How does a binder grip a surface where greasy side chains lie among charged ones, and where backbone groups still need hydrogen-bond partners? Covering the greasy parts releases water, but every polar group buried along the way needs compensation. That is the problem posed by the strands, helices and loops of our site on a DUF559 domain-containing protein from Betaproteobacteria.

Here is the target: MQRISPQSRNFSRQLRSKMTDAESHLWRRLRGRQIDGLKFRRQHPVGKFILDFACIEVKLAIEVHGGQHGELLTSDRTRTEWLEQQGWKILRFWNNEVLQNTGDVVEQIHRTITVSLNLNTPSP

And here is the starting binder, a nanobody: QVQLVESGGGLVQAGGSLKVSCAASGRTSSILIVAWFRQAPGKEREFVSGILWSGLTKYADSVKGRFTISRDNTKNTVSLQMDSLKPEDTAVYYCAAFTLEPGGGGRYKPKQYWGQGTQVTVSS

A model of the two together, with the target as the first chain:
């Protein structure tokens, strides 16, 4: 007896491989090490959660959602807290922000990375 | 909004050890970096050590090998263990948090928060 049916396995694979239009727009800007040579991955699993985009090298996750700004649910906070305990930083963007202001979203992602690297303290 | 409270400063003899702590409260999920700076009388404030959301640590050359920064995510506390202290380590030690916070219009905004400082005095 199979633990997972062929149809269930195929459906899971299809869900994992598909992206919304907004996700596709953002992926074109994240792929290929375009941001400071860092590798982003799509649909990256961490524990029981799947991150829309993830940069493992600095533990940065990017999430794209269809909700309105300010409509964060308690389940989103619990997920965020757990991921942060695992060392992840989560940035969230709405679909319309990604589609209409892709360059600004990419700049914010880039700035998050560079701000964390800007603590340069030369030796006396 | 993030509030930072330093503690653990005091007077110690040269060669001794001291641990300073920084308790963060408020919107701590927005923090990218918690760092320690210090300012001796008549000198400019200088970077000592920092810890990124990923757990990566950075140290000024003058304190490498003597100071250790650590974070306790369950208590939202960042500590600096200072060993082999020298009179030139005498300063007010400040905790700082560098954040990236949701702003109006769907943009993240970088902000800085500072504690009130804790005095560390190293007698010869």
């Amino acid at each position: 007896m199979q633990r997972i049916s062929p149809q269930s396995r195929n459906f899971s694979r299809q869900l994992r491989s598909k992206m919304t239009d907004a996700e596709s727009h953002l992926w074109r800007r994240l792929r290929g090490r375009q941001i400071d040579g860092l590798k982003f991955r799509r649909q990256h699993p961490v524990g029981k959660f799947i991150l829309d985009f993830a940069c493992i090298e600095v533990k940065l996750a990017i999430e794209v959602h269809g909700g309105q700004h300010g409509e964060l649910l308690t389940s989103d906070r619990t997920r965020t807290e757990w991921l942060e305990q695992q060392g992840w930083k989560i940035l969230r963007f709405w679909n319309n922000e990604v589609l209409q202001n892709t360059g600004d979203v990419v700049e914010q992602i880039h700035r998050t990375i560079t701000v964390s690297l800007n603590l340069n303290t030369p030796s006396p | 909004q993030v509030q930072l409270v330093e503690s653990g400063g005091g007077l110690v003899q040269a060669g001794g050890s001291l641990k300073v702590s920084c308790a963060a409260s408020g919107r701590t999920s927005s923090i990218l970096i918690v760092a320690w700076f210090r300012q001796a009388p008549g000198k400019e404030r200088e970077f000592v050590s920092g810890i990124l959301w990923s757990g990566l640590t950075k140290y000024a050359d003058s304190v490498k090998g003597r100071f250790t920064i650590s974070r306790d995510n369950t208590k939202n506390t960042v500590s600096l263990q200072m060993d082999s202290l020298k009179p030139e380590d005498t300063a007010v030690y400040y905790c700082a948090a560098f954040t990236l916070e949701p702003g109006g219009g769907g943009r993240y905004k970088p902000k800085q928060y500072w504690g009130q400082g804790t005095q560390v005095t190293v007698s010869s």

Numbering runs sequentially along each chain, without an antibody scheme. All structures and outcomes are computed rather than measured, with each effect coming from a comparison of predicted interfaces.

At the outset, the binder's CDR1 meets target K89, its CDR2 lies by target V58, K59 and S116, and its CDR3 reaches target L91, F93 and D104. Substitutions always refer to the binder. We compare each mutant with the reference, the best design so far.

## Tryptophan at 108

Y108W is expected to reduce affinity. In CDR3, the tyrosine rests against target L91 and F93 and hydrogen bonds to the backbone of target R92, while its own backbone bonds to target Q108. Tryptophan is bulkier and places its hydrogen-bond donor differently, so it may fit poorly, though the mutant's pose is too uncertain to tell.

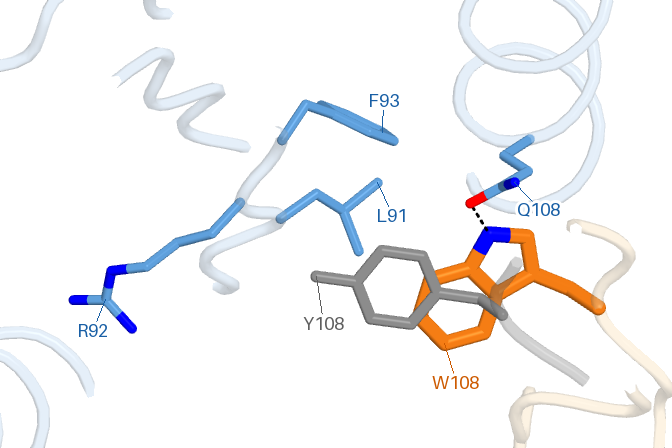
Y108W beside target L91, R92, F93 and Q108, with the old side chain gray, the new one orange and target residues blue. These views use one predicted model apiece and draw its polar contacts as dashes; the text goes by what most predictions agree on, which may be fewer bonds.

## Arginine at 100

L100R is predicted to be severely damaging. This CDR3 leucine sits against target L91 and T112, a largely nonpolar patch. No reliable pose emerges with arginine, but burying a charge there would plausibly be costly.

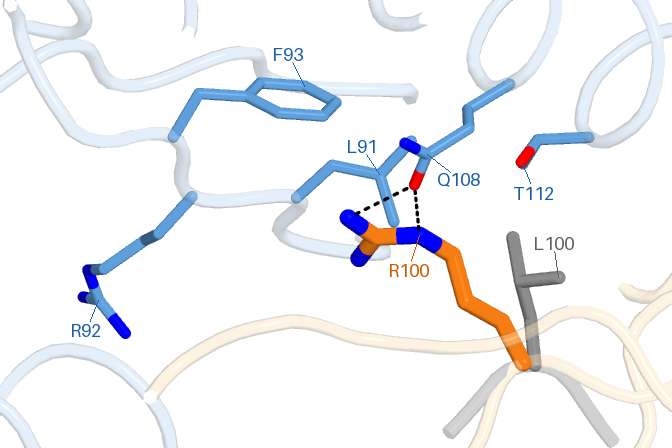
L100R with target L91, R92, F93, Q108 and T112.

## Changes along CDR1

We expect S29V+I31E+L32F to hurt badly. All three positions face target K89: S29 bonds to it through the backbone, I31 grazes it, and L32 leans on both it and target T112. A glutamate near a lysine sounds attractive, yet the mutant cannot be placed with confidence, and we cannot single out a culprit.

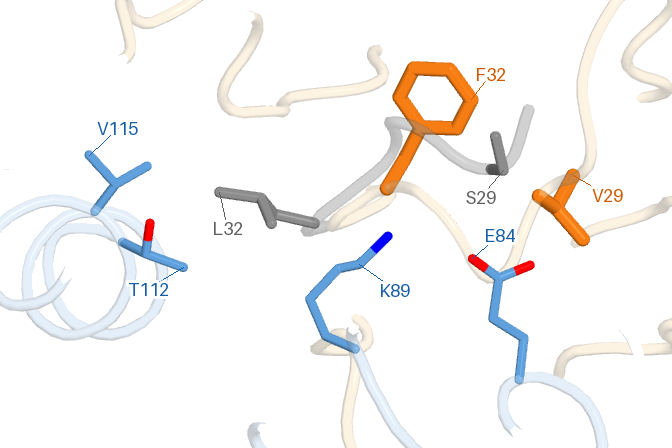
L32F and S29V laid onto the earlier pose, near target E84, K89, T112 and V115.

## CDR1 and CDR3 together

For S29P+R107K+Y108W, the prediction is a large loss of affinity. The substitutions involve the backbone bond from S29 to target K89, the salt bridge from R107 to target D104, and the tyrosine site. Tryptophan is already unfavorable alone. Proline's restricted backbone or lysine's shorter reach may add to the cost, but the pose is unreliable.

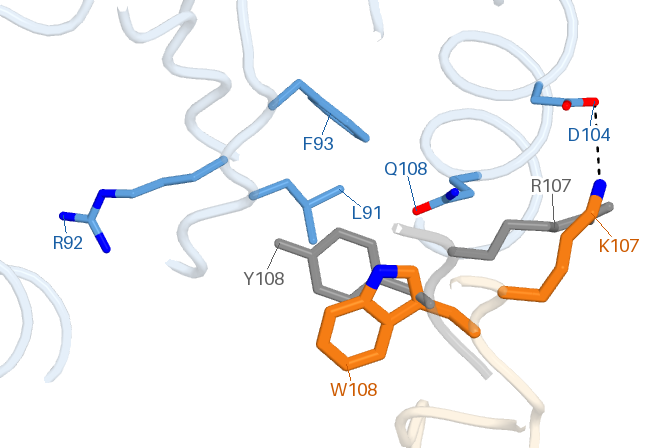
Y108W and R107K with target L91, R92, F93, D104 and Q108.

## Isoleucine at 108

Y108I is expected to hurt, and its pose is uncertain too. Isoleucine stays hydrophobic, but has neither a ring to lay against target L91 and F93 nor a hydroxyl for the R92 backbone. Greasiness alone seems insufficient here.

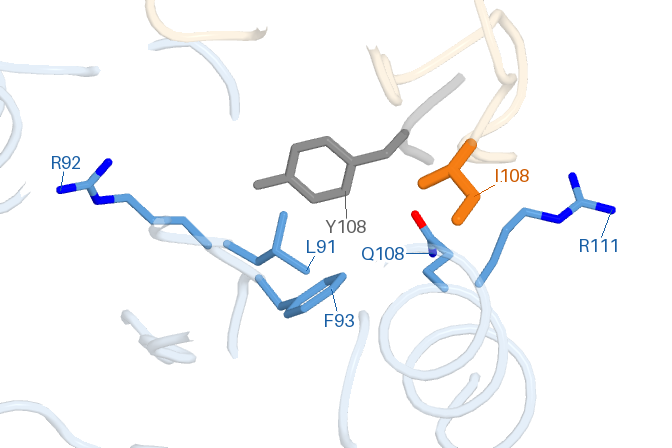
Y108I laid onto the earlier pose, among target L91, R92, F93, Q108 and R111.

## Prolines in CDR3

G104P+P110I is expected to enhance affinity greatly. Where P110 only brushes target R111, isoleucine settles against both R111 and V115, presumably covering nonpolar surface on that helix. Binder position 104 makes no lasting contact before or after, although proline could stiffen the loop. We cannot divide the credit, and both substitutions enter the reference.

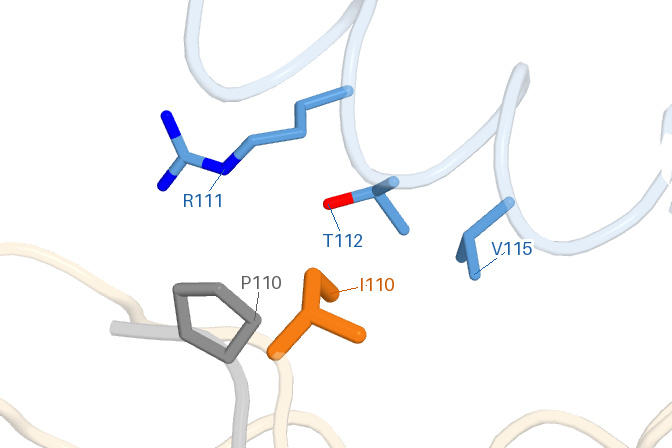
P110I against target R111, T112 and V115.

## One change in each loop

The model finds I31E+S54Y+F98P highly damaging. In the new reference, I31 makes a backbone hydrogen bond to target K89, S54 in CDR2 touches target K59, and F98 in CDR3 covers target V115 and L119. Crowding by tyrosine or loss of the phenylalanine ring could matter, as could the new charge, but there is no dependable pose to consult.

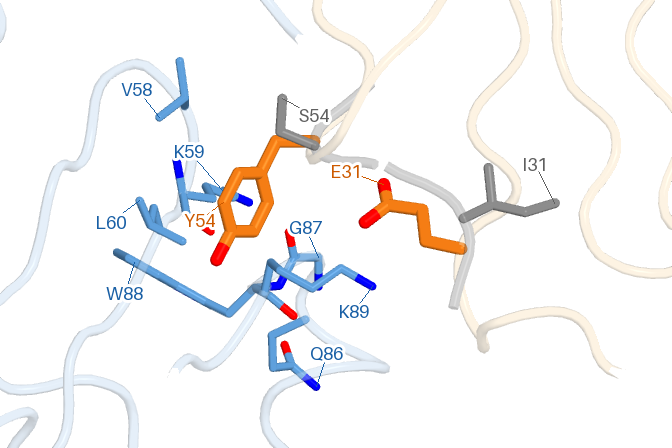
S54Y and I31E laid onto the earlier pose, by target V58, K59, L60, G87, W88 and K89.

## Positions 54, 98 and 107

S54R+F98I+R107Q is predicted to weaken binding sharply. It brings a positive charge beside target K59, removes the ring over target V115 and L119, and gives up the charge that pairs with target D104. Each is a plausible liability, and the uncertain pose leaves them unresolved.

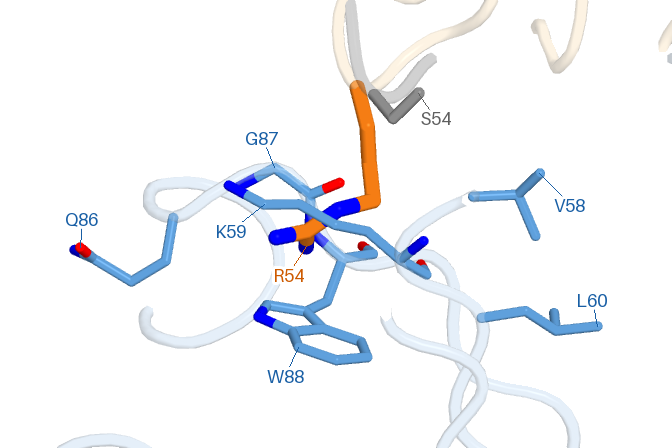
S54R laid onto the earlier pose, near target V58, K59, L60, G87 and W88.

## Amides at 30 and 52

S30Q+L52N is predicted to be tolerated, with essentially no change. Either residue at 30 just skims target K89. In CDR2, leucine's packing against target S116 gives way to an asparagine hydrogen bond with the S116 backbone and contact with target L119. Elsewhere, binder I33 gains target V115 while F98 loses it, among other shifts. The exchanges appear to cancel, and we keep the reference.

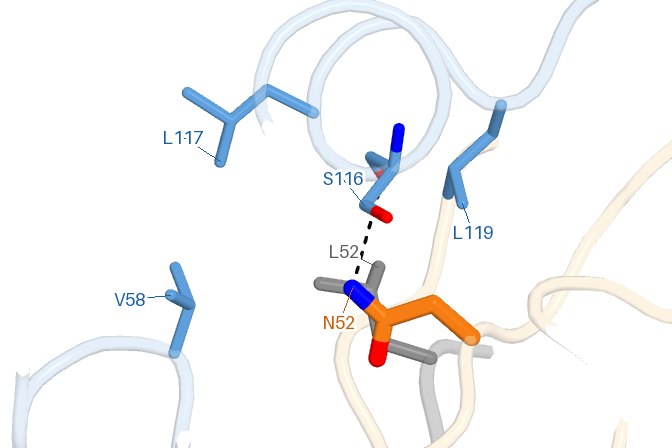
L52N with target V58, S116, L117 and L119.

## Phenylalanine at 108

Y108F is expected to reduce affinity substantially. The ring still lies against target L91 and F93, but without the hydroxyl, the bond to the target R92 backbone disappears. Backbone bonds from this residue to target R111 and from I31 to target K89 also go. Taken with tryptophan and isoleucine, this suggests that the site needs a ring and a precisely placed polar tip together.

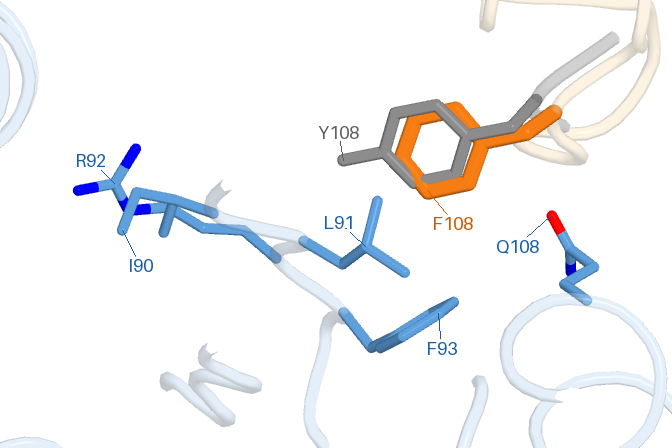
Y108F among target I90, L91, R92, F93 and Q108.

## Positions 56, 100 and 102

L56I+L100V+P102G is predicted to be advantageous. Locally, little changes: isoleucine in CDR2 keeps the contact with target V58, valine keeps target L91, and position 102 still has no stable partner. The news is at binder P104, which now nestles against target R92 and F93 and makes a backbone hydrogen bond to target W94. Glycine may free the loop to settle there, although no mutant isolates that effect. All three are carried forward.

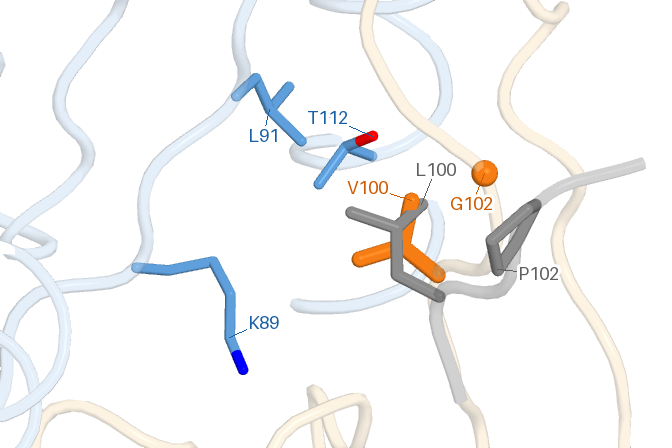
L100V and P102G with target K89, L91 and T112.

## Leucines at 110 and 112

We expect I110L+Q112L to hurt. Leucine at 110 meets the same target residues as isoleucine, R111 and V115, while position 112 loses only a glancing contact with target S123 and P124. These contacts do not readily explain the result.

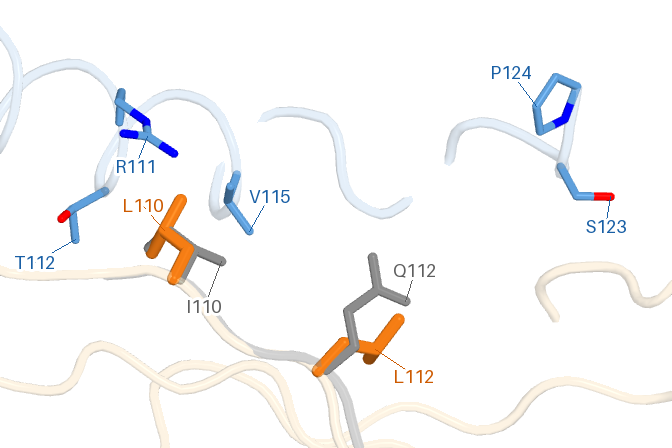
I110L and Q112L with target R111, T112, V115, S123 and P124.

## Isoleucine at 52

L52I is expected to help, and it joins the reference. Both isomers lie against target S116, but framework residue F37 now reaches target L119, while binder S54 loses touch with target V58. Branching closer to the backbone may subtly reseat the binder. Since the asparagine mutant is tolerated, fit may matter more here than hydrophobicity alone.

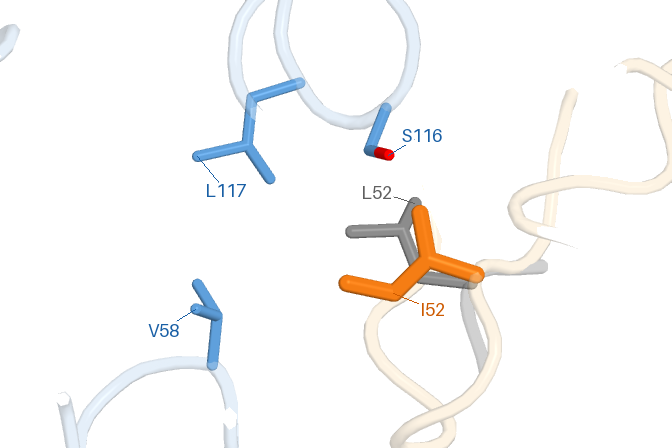
L52I beside target V58, S116 and L117.

## Arginine at 56

I56R is predicted to be very damaging. Arginine forms a salt bridge with target E57, but gives up the packing against target V58. Binder F37 and F98 also lose target L119, and binder K58 trades packing on target L117 for L119. Binder I33 picks up target V115 and S116, yet these gains and an exposed ion pair apparently cannot repay the lost hydrophobic contacts.

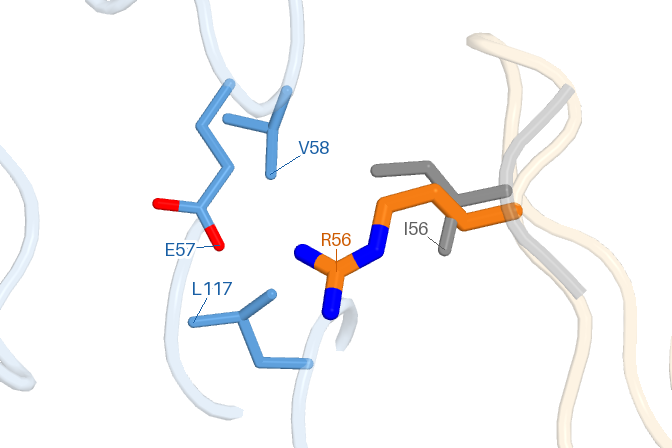
I56R with target E57, V58 and L117.

## Valine at 32

With L32V, predicted affinity falls steeply. Leucine spans target K89 and T112, whereas the shorter valine reaches only K89. Binder V100 shifts toward T112 and loses target L91. Removing a single carbon thus seems to disturb packing in the neighboring loop as well.

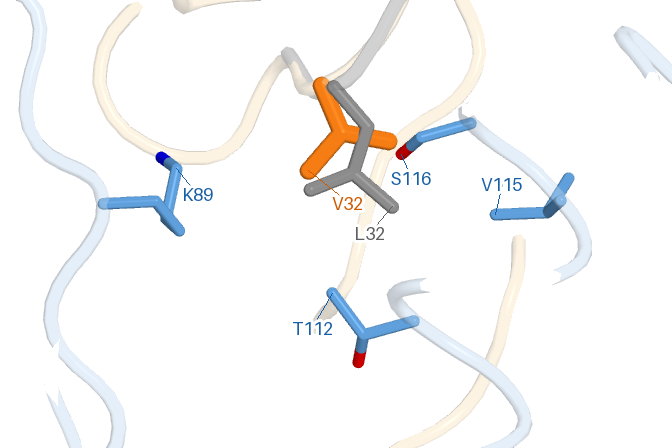
L32V near target K89, T112, V115 and S116.

## Changes along CDR2

S54A+I56L is expected to reduce affinity. Position 54 switches from target K59 to V58, and leucine at 56 only grazes target E57 and V58. Binder W53 loses target W88, and binder K58 loses its packing with target L117. CDR2 appears less well seated, though either substitution could be responsible.

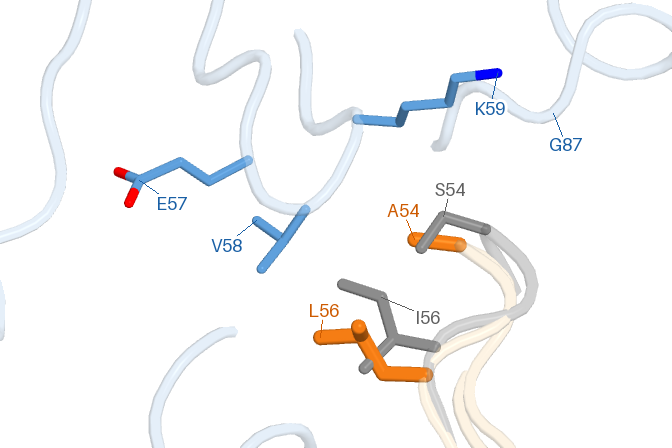
S54A and I56L with target E57, V58, K59 and G87.

## What this target wants

The best design carries L52I+L56I+L100V+P102G+G104P+P110I. Its interface is modelled with confidence, and it is predicted to bind far better than the starting nanobody.

Its sequence is: QVQLVESGGGLVQAGGSLKVSCAASGRTSSILIVAWFRQAPGKEREFVSGIIWSGITKYADSVKGRFTISRDNTKNTVSLQMDSLKPEDTAVYYCAAFTVEGGPGGRYKIKQYWGQGTQVTVSS

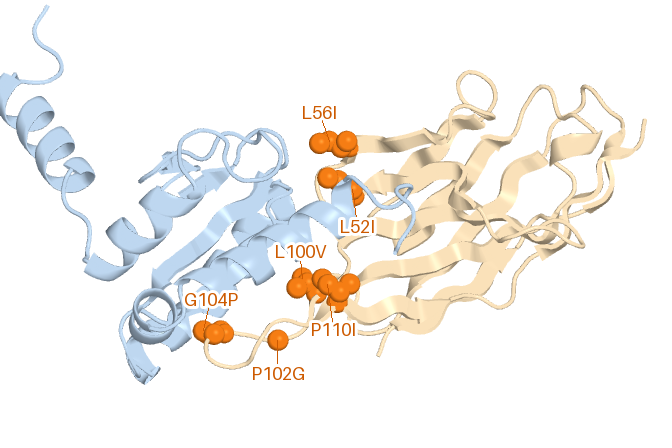
The final complex, with the target pale blue, the binder pale orange and side chains that differ from the start as orange spheres.

In CDR3, the predictions favor tyrosine at 108, with its ring against target L91 and F93 and its hydroxyl at the R92 backbone. Around it, the favored design has a compact nonpolar residue at 100, glycine at 102, proline at 104 against target R92 to W94, and isoleucine at 110 on target V115, although these arrive in groups. It retains R107 for the salt bridge with target D104, despite the like charge of target R111 nearby.

Elsewhere, the predictions favor leucine at 32 to span target K89 and T112, and isoleucines at 52 and 56 against target S116 and V58. Binder W53, never varied, hydrogen bonds to the backbone of target V58 and K59, while binder I33, F37, F47 and F98 gather around target L119.

The predictions argue against arginine at the nonpolar contacts made by 56 and 100, against shortening L32, and against each replacement tried for Y108. They favor closely fitted hydrophobic side chains, backed by hydrogen bonds to the target's backbone.